Scientist: The target is small ribosomal subunit protein uS19 from Nanoarchaeum equitans: MIFSTMAKEFRYKGYTLQELEQMSLEELAKIMPARQRRTLLRRLKFGWSDQQKKLFKKILLAKEGKYKKPIKTHARNTIILPFMVGVTVHVYNGKEYVPVQIKPEMIGHYLGEFSFTTKRPKHSAPGIGATRSSAHVSKK

The starting nanobody, numbered sequentially along its chain, is: QLQLVESGGGLVQAGGSMRLSCAASRNIRYYVLGWHRQAPGKQRELVAKIRSGRTDYADSVKGRFTISRDNTKNTVYLQMNSLKVEDTAVYYCAAYINYIDDAYWGQGTQVTVSS

A model of the two together, with the target as the first chain:
């Protein structure tokens, strides 16, 4: 039995992910909020950092099935572009590489926003004990 | 890596037409695709680019050349009409890594336009 899995189509300002993936930086900038627009226009005019260029090449190779290693980067200040969706990028947080699976909703955000430092108090169960017994944070 | 193979070049009389094809070894959906040419003694120049249904052409070929793509066949085309002797060149297919100035290149196909 063959089923076509139907998922809700992601749209941004009326555009599908496929349409967004084929836009130029200039076209993307026109539909993005002012902060993201200025960032994209600066990248268009002045280029990307070497770290960002290397990251983009690895992502494209991964989409071709030609990059099999984990993609690792320190480039936390990279704006997430449509072509990056569906790729997992391991983003450095100052201590370790945190895997970030890039989802369509993340377009226009920075990679570093999703590479968290997980310094939460430990708790053993939801409920009463979790709020009170979380008095100590395990350093390791 | 992405391999690009051009075909369709050859000898044609001025005023004639020719269609170049570029077959890619894998999915081209994520690339900007283009044609460049290099005439004898000249630098390689952009002829046409295609992305997201948008095309860009060099002024010297506007109205005469048409770039198109078929993502299902991983192929990009250059239809060349009203050919001039000045169009004589080696034509190269390119797949641009969008957002950076790197590209995959084909080996080229010779187009010779005789008067």
């Amino acid at each position: 039995m063959i089923f076509s899995t139907m998922a809700k189509e992601f749209r941004y300002k009326g555009y599908t992910l496929q349409e967004l993936e084929q836009m130029s930086l200039e076209e993307l900038a026109k539909i993005m909020p002012a902060r993201q627009r200025r960032t994209l226009l600066r990248r268009l005019k002045f280029g990307w950092s070497d770290q960002q260029k290397k990251l983009f090449k690895k992502i494209l190779l991964a989409k071709e099935g030609k990059y099999k290693k984990p993609i690792k980067t320190h480039a936390r200040n990279t704006i997430i572009l449509p072509f990056m969706v569906g790729v997992t990028v391991h983003v450095y947080n100052g201590k370790e590489y945190v895997p970030v699976q890039i989802k369509p909703e993340m377009i226009g955000h920075y990679l570093g926003e999703f590479s968290f430092t997980t310094k939460r108090p430990k708790h053993s169960a939801p409920g009463i004990g979790a709020t009170r017994s979380s008095a100590h944070v395990s350093k390791k | 890596q992405l391999q690009l193979v051009e075909s369709g070049g050859g000898l044609v009389q001025a005023g004639g037409s020719m269609r170049l094809s570029c077959a890619a070894s894998r999915n081209i959906r994520y690339y900007v695709l283009g044609w460049h040419r290099q005439a004898p003694g000249k630098q390689r120049e952009l002829v046409a680019k295609i992305r997201s249904g948008r095309t860009d052409y060099a002024d010297s070929v506007k109205g005469r050349f048409t770039i198109s793509r078929d993502n299902t066949k991983n192929t990009v085309y250059l239809q060349m009409n009203s050919l001039k002797v000045e169009d004589t060149a080696v034509y190269y297919c390119a797949a641009y890594i969008n957002y950076i100035d790197d590209a995959y290149w084909g080996q080229g196909t010779q187009v010779t336009v005789s008067s």

Colleague: All structures and binding effects here are computed, and would take experiments to confirm.

Scientist: The first round puts S52G and N98Q into the binder. Any binding penalty?

Colleague: None; it's a predicted bonus. In CDR2, Ser52 rests against the target's Gln22, which Gly52 only grazes. In CDR3, Asn98 brushes target Met23 and Ser24, while the longer Gln98 reaches lightly to Glu21, Phe56, Leu60 and Phe83. Binder Arg51, Ile97 and Tyr99 also gain packing, so the benefit may come from neighbours settling in. Neither replacement can be credited alone, and both enter the running best.

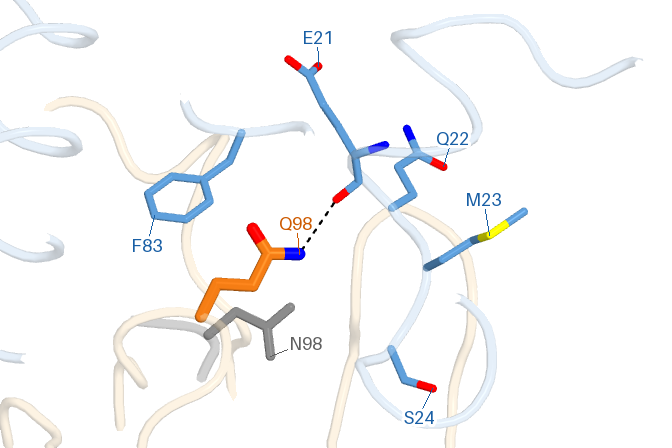
N98Q, with the old side chain gray, the new one orange, and target Glu21, Gln22, Met23, Ser24 and Phe83 blue. The close-ups each come from a single predicted structure, whose polar contacts are dashed; the text follows the consensus of the predictions, so the two can differ.

Scientist: Does the Y30F variant bind less or more avidly than the running best?

Colleague: About equally, by prediction. Tyr30 in CDR1 lies against target Lys63. Phenylalanine keeps that contact and adds target Glu21, Leu60 and Phe83. The hydroxyl seems dispensable at this stage, but the extra packing brings no clear gain, so Tyr30 stays.

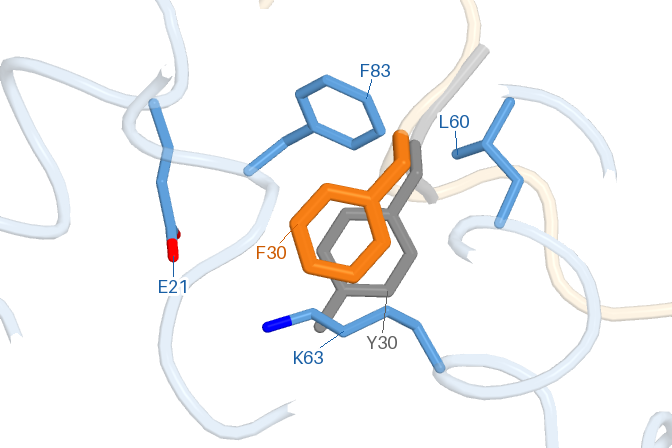
Y30F with target Glu21, Leu60, Lys63 and Phe83.

Scientist: Would Q98I make the binder better?

Colleague: Probably not; predicted binding looks unchanged. Isoleucine settles onto target Leu60 and Phe83, which glutamine only skims, and binder Arg51 gains hydrogen bonds to the target backbone from Glu21 to Met23. The contacts don't explain why this fails to help. Gln98 remains.

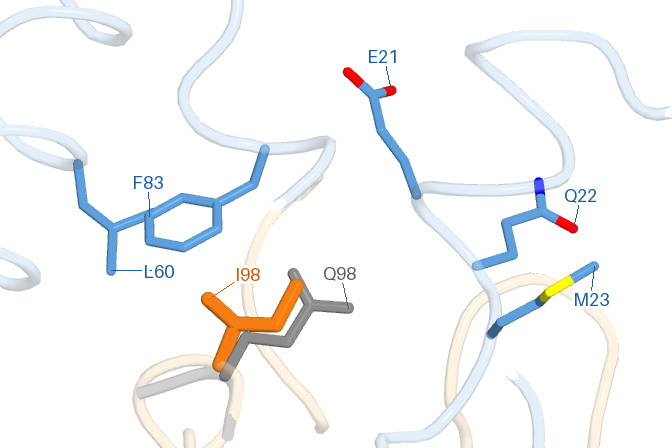
Q98I with target Glu21, Gln22, Met23, Leu60 and Phe83.

Scientist: Any binding penalty from Y99I?

Colleague: None; it's a computed bonus, and Ile99 joins the running best. Tyr99 in CDR3 sits against target Leu25, Leu28, Leu81 and Phe83. Isoleucine meets Leu25, Phe56 and Phe83, and keeps the backbone hydrogen bond to target Trp48. The pose shifts, bringing binder Tyr30 onto target Glu21 and Phe83, while binder Tyr31 lets go of target Glu64. A compact, branched side chain may fit this hydrophobic patch better than a long ring with a polar tip.

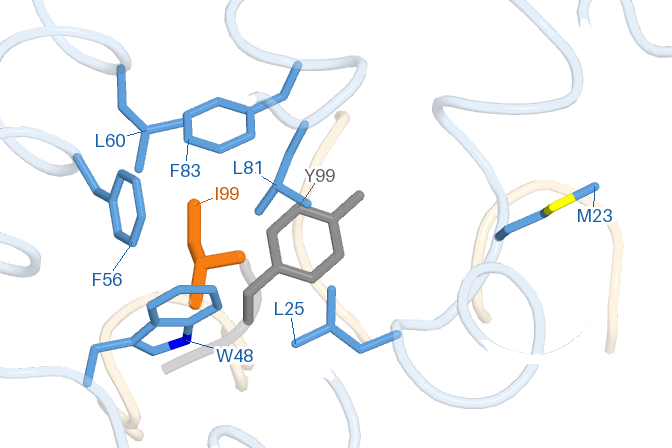
Y99I with target residues including Leu25, Trp48, Phe56, Leu81 and Phe83.

Scientist: With Y30W and R51N together, is binding less or more avid?

Colleague: Far less avid in the prediction, so neither is kept. Trp30 retains target Glu21 and Phe83 and reaches Pro82, but gives up tyrosine's contacts with Leu60 and Lys63. In CDR2, Asn51 touches only target Ser24, losing arginine's hydrogen bonds to the backbone of Gln22 and Met23. The salt bridge from binder Arg29 to target Glu21 goes too. The bulkier ring, the shorter side chain at 51, or both could be responsible.

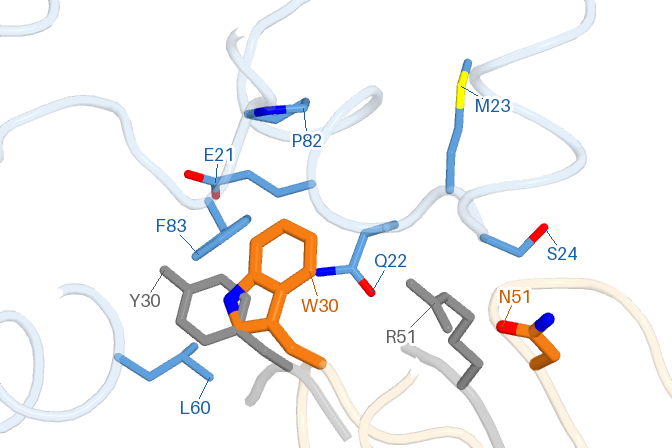
Y30W and R51N with target Glu21, Gln22, Met23, Ser24, Leu60, Pro82 and Phe83.

Scientist: Would G52T make the binder better?

Colleague: Probably not; it looks worse as modelled. Where glycine hardly meets target Gln22, threonine presses against it and hydrogen-bonds to its side chain and backbone. Next door, however, binder Arg51 loses its hydrogen bonds to the target backbone and its contact with target Ser24. The new bonds may cost the neighbour more than they return. Gly52 stays.

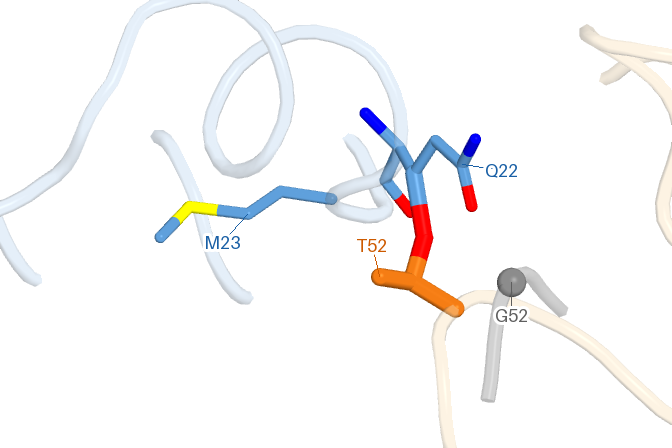
G52T with target Gln22 and Met23.

Scientist: Does R29S carry a binding penalty?

Colleague: Yes, a predicted penalty. Arg29 in CDR1 forms a salt bridge with target Glu21, whereas the short, neutral serine merely brushes Gln22. Binder Asn27 and Tyr30 also come away from target Glu64 and Leu60, respectively. Reaching that glutamate may help hold the whole loop in place, and Arg29 is retained.

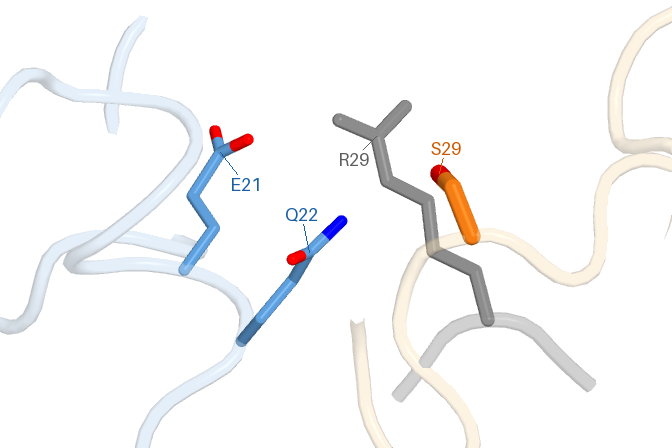
R29S with target Glu21 and Gln22.

Scientist: Can you tell me whether the R54H variant binds less or more avidly than the running best?

Colleague: It's expected to bind about equally. Arg54 in CDR2 pairs with target Glu27, while histidine finds no lasting partner. That salt bridge may be worth little, as is common when water competes for the charges, or a new hydrogen bond from binder Arg69 to target Gln22 may compensate. The running best keeps Arg54.

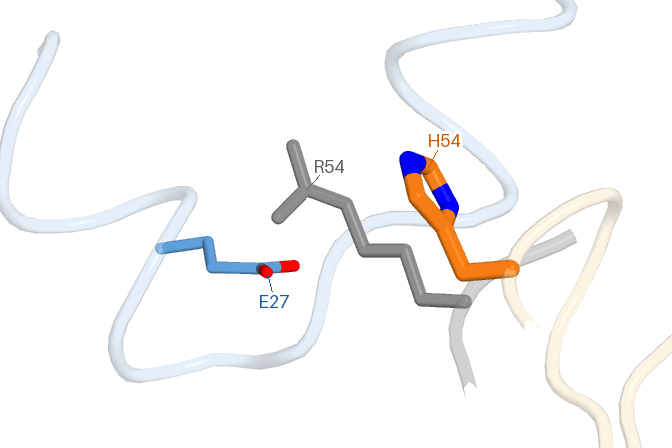
R54H with target Glu27.

Scientist: Would G53D improve the binder?

Colleague: Probably, yes; predicted binding improves, and Asp53 is carried forward. Gly53 in CDR2 makes only glancing contact with target Gln22, but aspartate hydrogen-bonds to it. A carboxylate is a good acceptor for a glutamine amide, which plausibly explains the gain. Binder Arg51 now leans on that glutamine and loses its hydrogen bonds to the target backbone, so those bonds are apparently not essential.

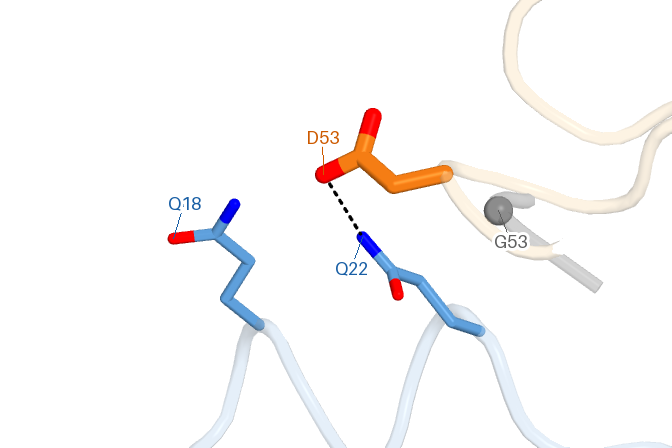
G53D with target Gln18 and Gln22.

Scientist: This round combines R29Y and R51L. Any binding penalty?

Colleague: None is predicted, and no bonus either. Tyr29 replaces the salt bridge to target Glu21 with a hydrogen bond. Leu51 lies against target Gln22 and Met23, where arginine meets Gln22 and Ser24. Each may preserve enough of the old role, though a gain at one position could hide a loss at the other. Both arginines stay.

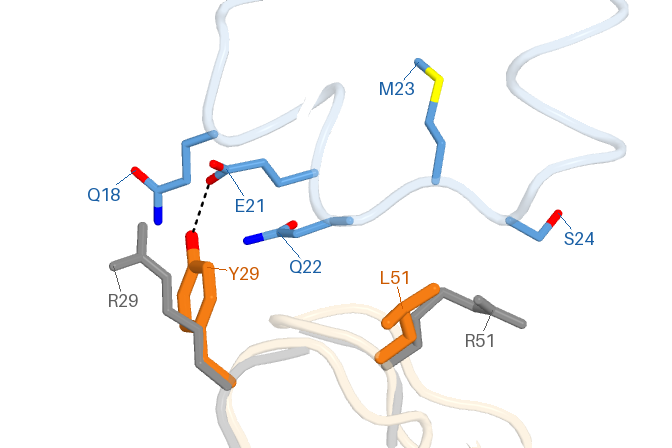
R29Y and R51L with target Gln18, Glu21, Gln22, Met23 and Ser24.

Scientist: Does the Y30L variant hold the target less or more avidly?

Colleague: Less avidly, as computed, so it is set aside. In the running best, Tyr30 spans target Leu60, Lys63 and Phe83 and hydrogen-bonds to the lysine. Leucine keeps only Phe83, and binder Arg29 ends up near the like charge of target Lys63. Since phenylalanine is tolerated in an earlier round, the missing ring probably matters more than the missing hydroxyl.

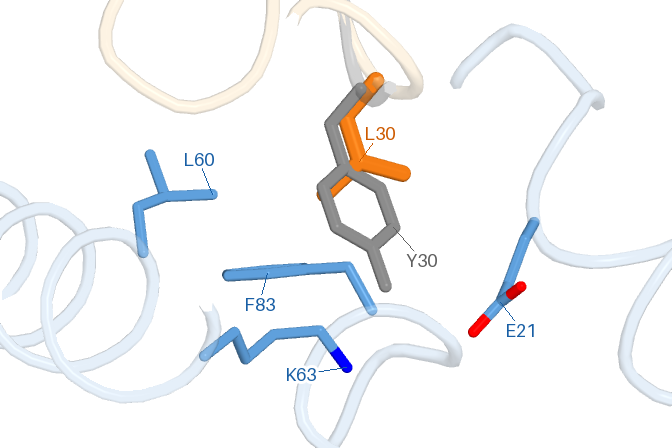
Y30L with target Glu21, Leu60, Lys63 and Phe83.

Scientist: Would I97L with I99Y make the binder better?

Colleague: Probably not; the prediction looks worse, and both isoleucines remain. In CDR3, Leu97 touches target Leu60 just as Ile97 does. Tyr99 trades target Leu60 for Leu81, and binder Gln98 loses its hydrogen bonds to target Glu26 and the Leu25 backbone. This agrees with the earlier preference for isoleucine at 99, although Leu97 may share the cost.

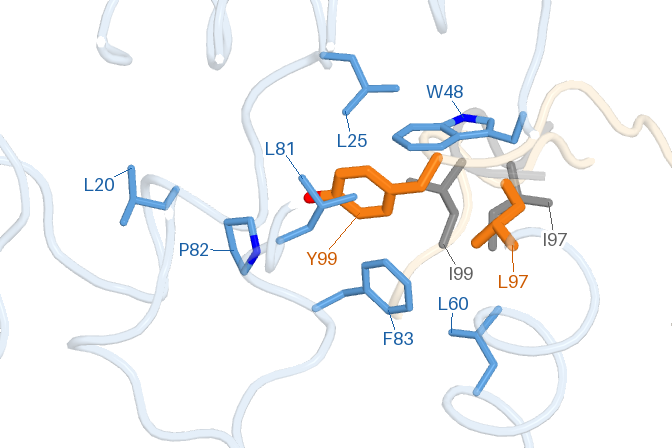
I97L and I99Y with target residues including Leu25, Trp48, Leu60, Leu81 and Phe83.

Scientist: Any binding penalty from pairing R29G with I99Y?

Colleague: Yes, a large predicted penalty. Glycine gives up the salt bridge to target Glu21 and makes no stable contact, while Tyr99 again leaves target Leu60, touching Leu81 and Trp48 instead. Binder Tyr30 also loses its hydrogen bond to target Lys63 and its packing against Phe83. Disturbing CDR1 and CDR3 together may explain the size of the drop, but their shares can't be separated. Neither replacement is kept.

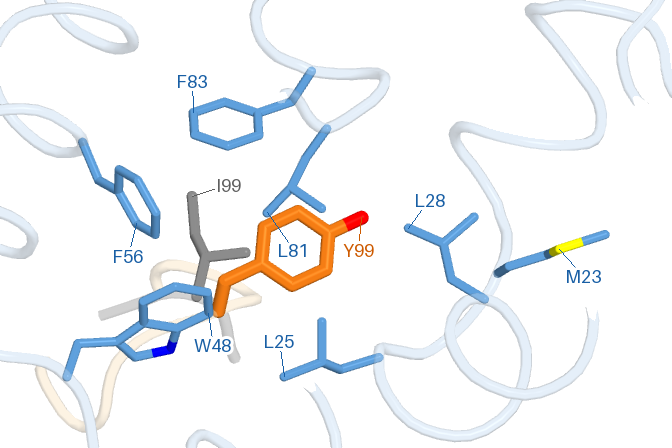
I99Y with target residues including Leu25, Trp48, Phe56, Leu81 and Phe83.

Scientist: Is a variant with Y30L and I97P less or more avid than the running best?

Colleague: Far less avid, by prediction, and both are dropped. Leu30 touches target Glu21, Leu60 and Lys63, but lacks tyrosine's hydrogen bond and its contact with Phe83. Pro97 still meets target Leu60, yet binder Gln98 loses its hold on target Leu25. Leucine at 30 is already unfavorable alone, and proline may add to the damage by constraining the CDR3 backbone.

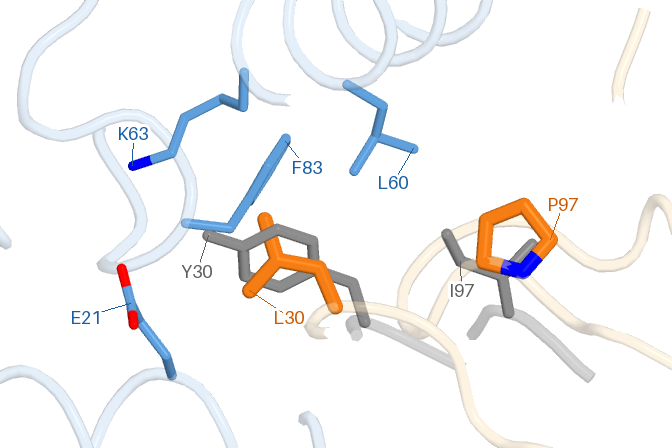
Y30L and I97P with target Glu21, Leu60, Lys63 and Phe83.

Scientist: Would N27R make the binder better?

Colleague: Probably not; modelled binding looks slightly worse. Either side chain at this CDR1 position rests against target Glu64, and arginine forms no salt bridge despite its opposite charge. The contacts offer no clear cause for the small decline. Asn27 stays.

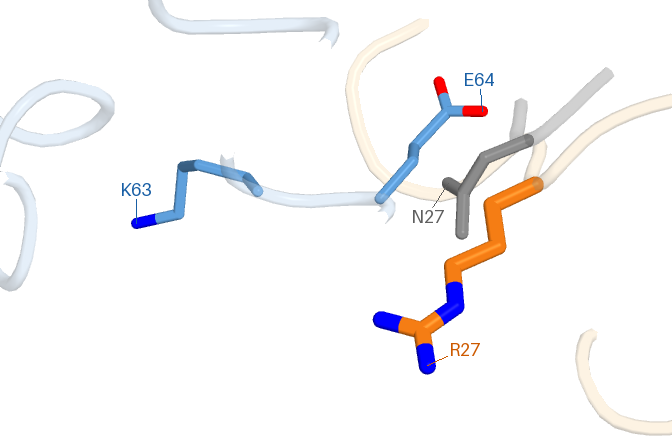
N27R with target Lys63 and Glu64.

Scientist: Is there a binding penalty from I97S?

Colleague: Yes, a slight one in the prediction, so Ile97 is kept. Isoleucine covers target Leu60, whereas the small, polar serine has no consistent contact. The pose shifts: binder Arg26 and Asn27 lose their packing against target Glu64, and binder Arg29 swaps its salt bridge with target Glu21 for packing and a hydrogen bond to that residue's backbone. The new contacts may partly offset the lost hydrophobic one.

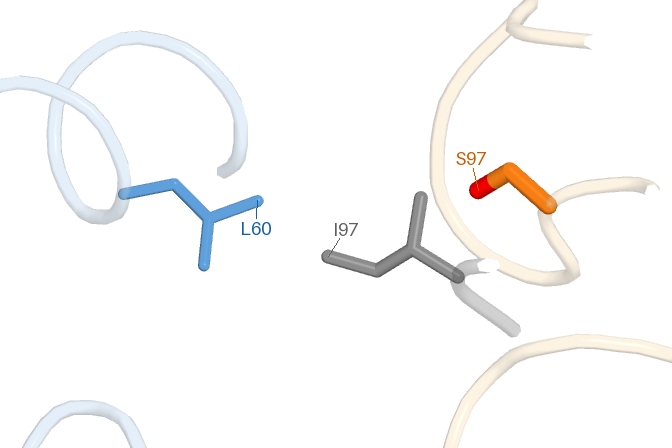
I97S with target Leu60.

Scientist: Which design is best overall?

Colleague: The one carrying S52G, G53D, N98Q and Y99I. It is predicted to be far better than the start, with moderate confidence in the modelled interface. Its sequence is: QLQLVESGGGLVQAGGSMRLSCAASRNIRYYVLGWHRQAPGKQRELVAKIRGDRTDYADSVKGRFTISRDNTKNTVYLQMNSLKVEDTAVYYCAAYIQIIDDAYWGQGTQVTVSS

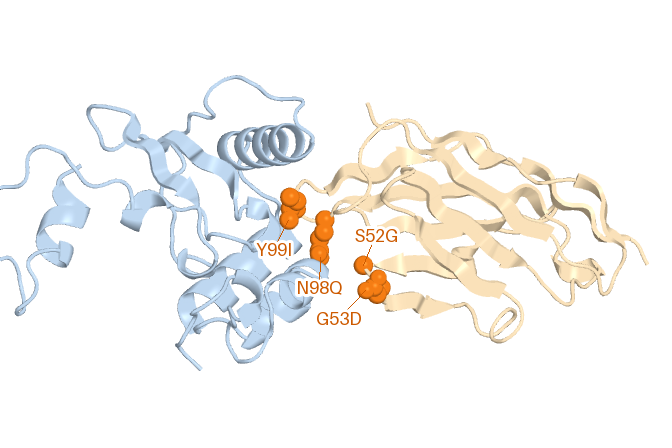
The whole final complex, with the target pale blue, the binder pale orange, and side chains that differ from the start as orange spheres.

Scientist: What does this target want from a binder?

Colleague: The predictions favor covering the target's hydrophobic patch of Leu25, Phe56, Leu60 and Phe83. On the binder, that means isoleucine rather than tyrosine at 99, with its backbone hydrogen bond to target Trp48, supported by Ile97 and Ile100. Position 30 does best with tyrosine or phenylalanine, while 98 accepts glutamine or isoleucine in the setting tested.

Around that patch, they favor a side chain at binder position 29 that can bond to target Glu21, and aspartate at 53 to engage target Gln22, with glycine beside it at 52. Binder Arg26 pairs with target Glu64, though no round tests it, and the salt bridge from binder Arg54 appears optional.

They argue against serine at 29, leucine at 30 and threonine at 52, and mildly against arginine at 27 and serine at 97. Glycine at 29, tryptophan at 30, asparagine at 51, and leucine or proline at 97 are suspect, but appear only in paired replacements. Added contacts alone don't ensure better predicted binding, so weigh each against what its neighbours lose.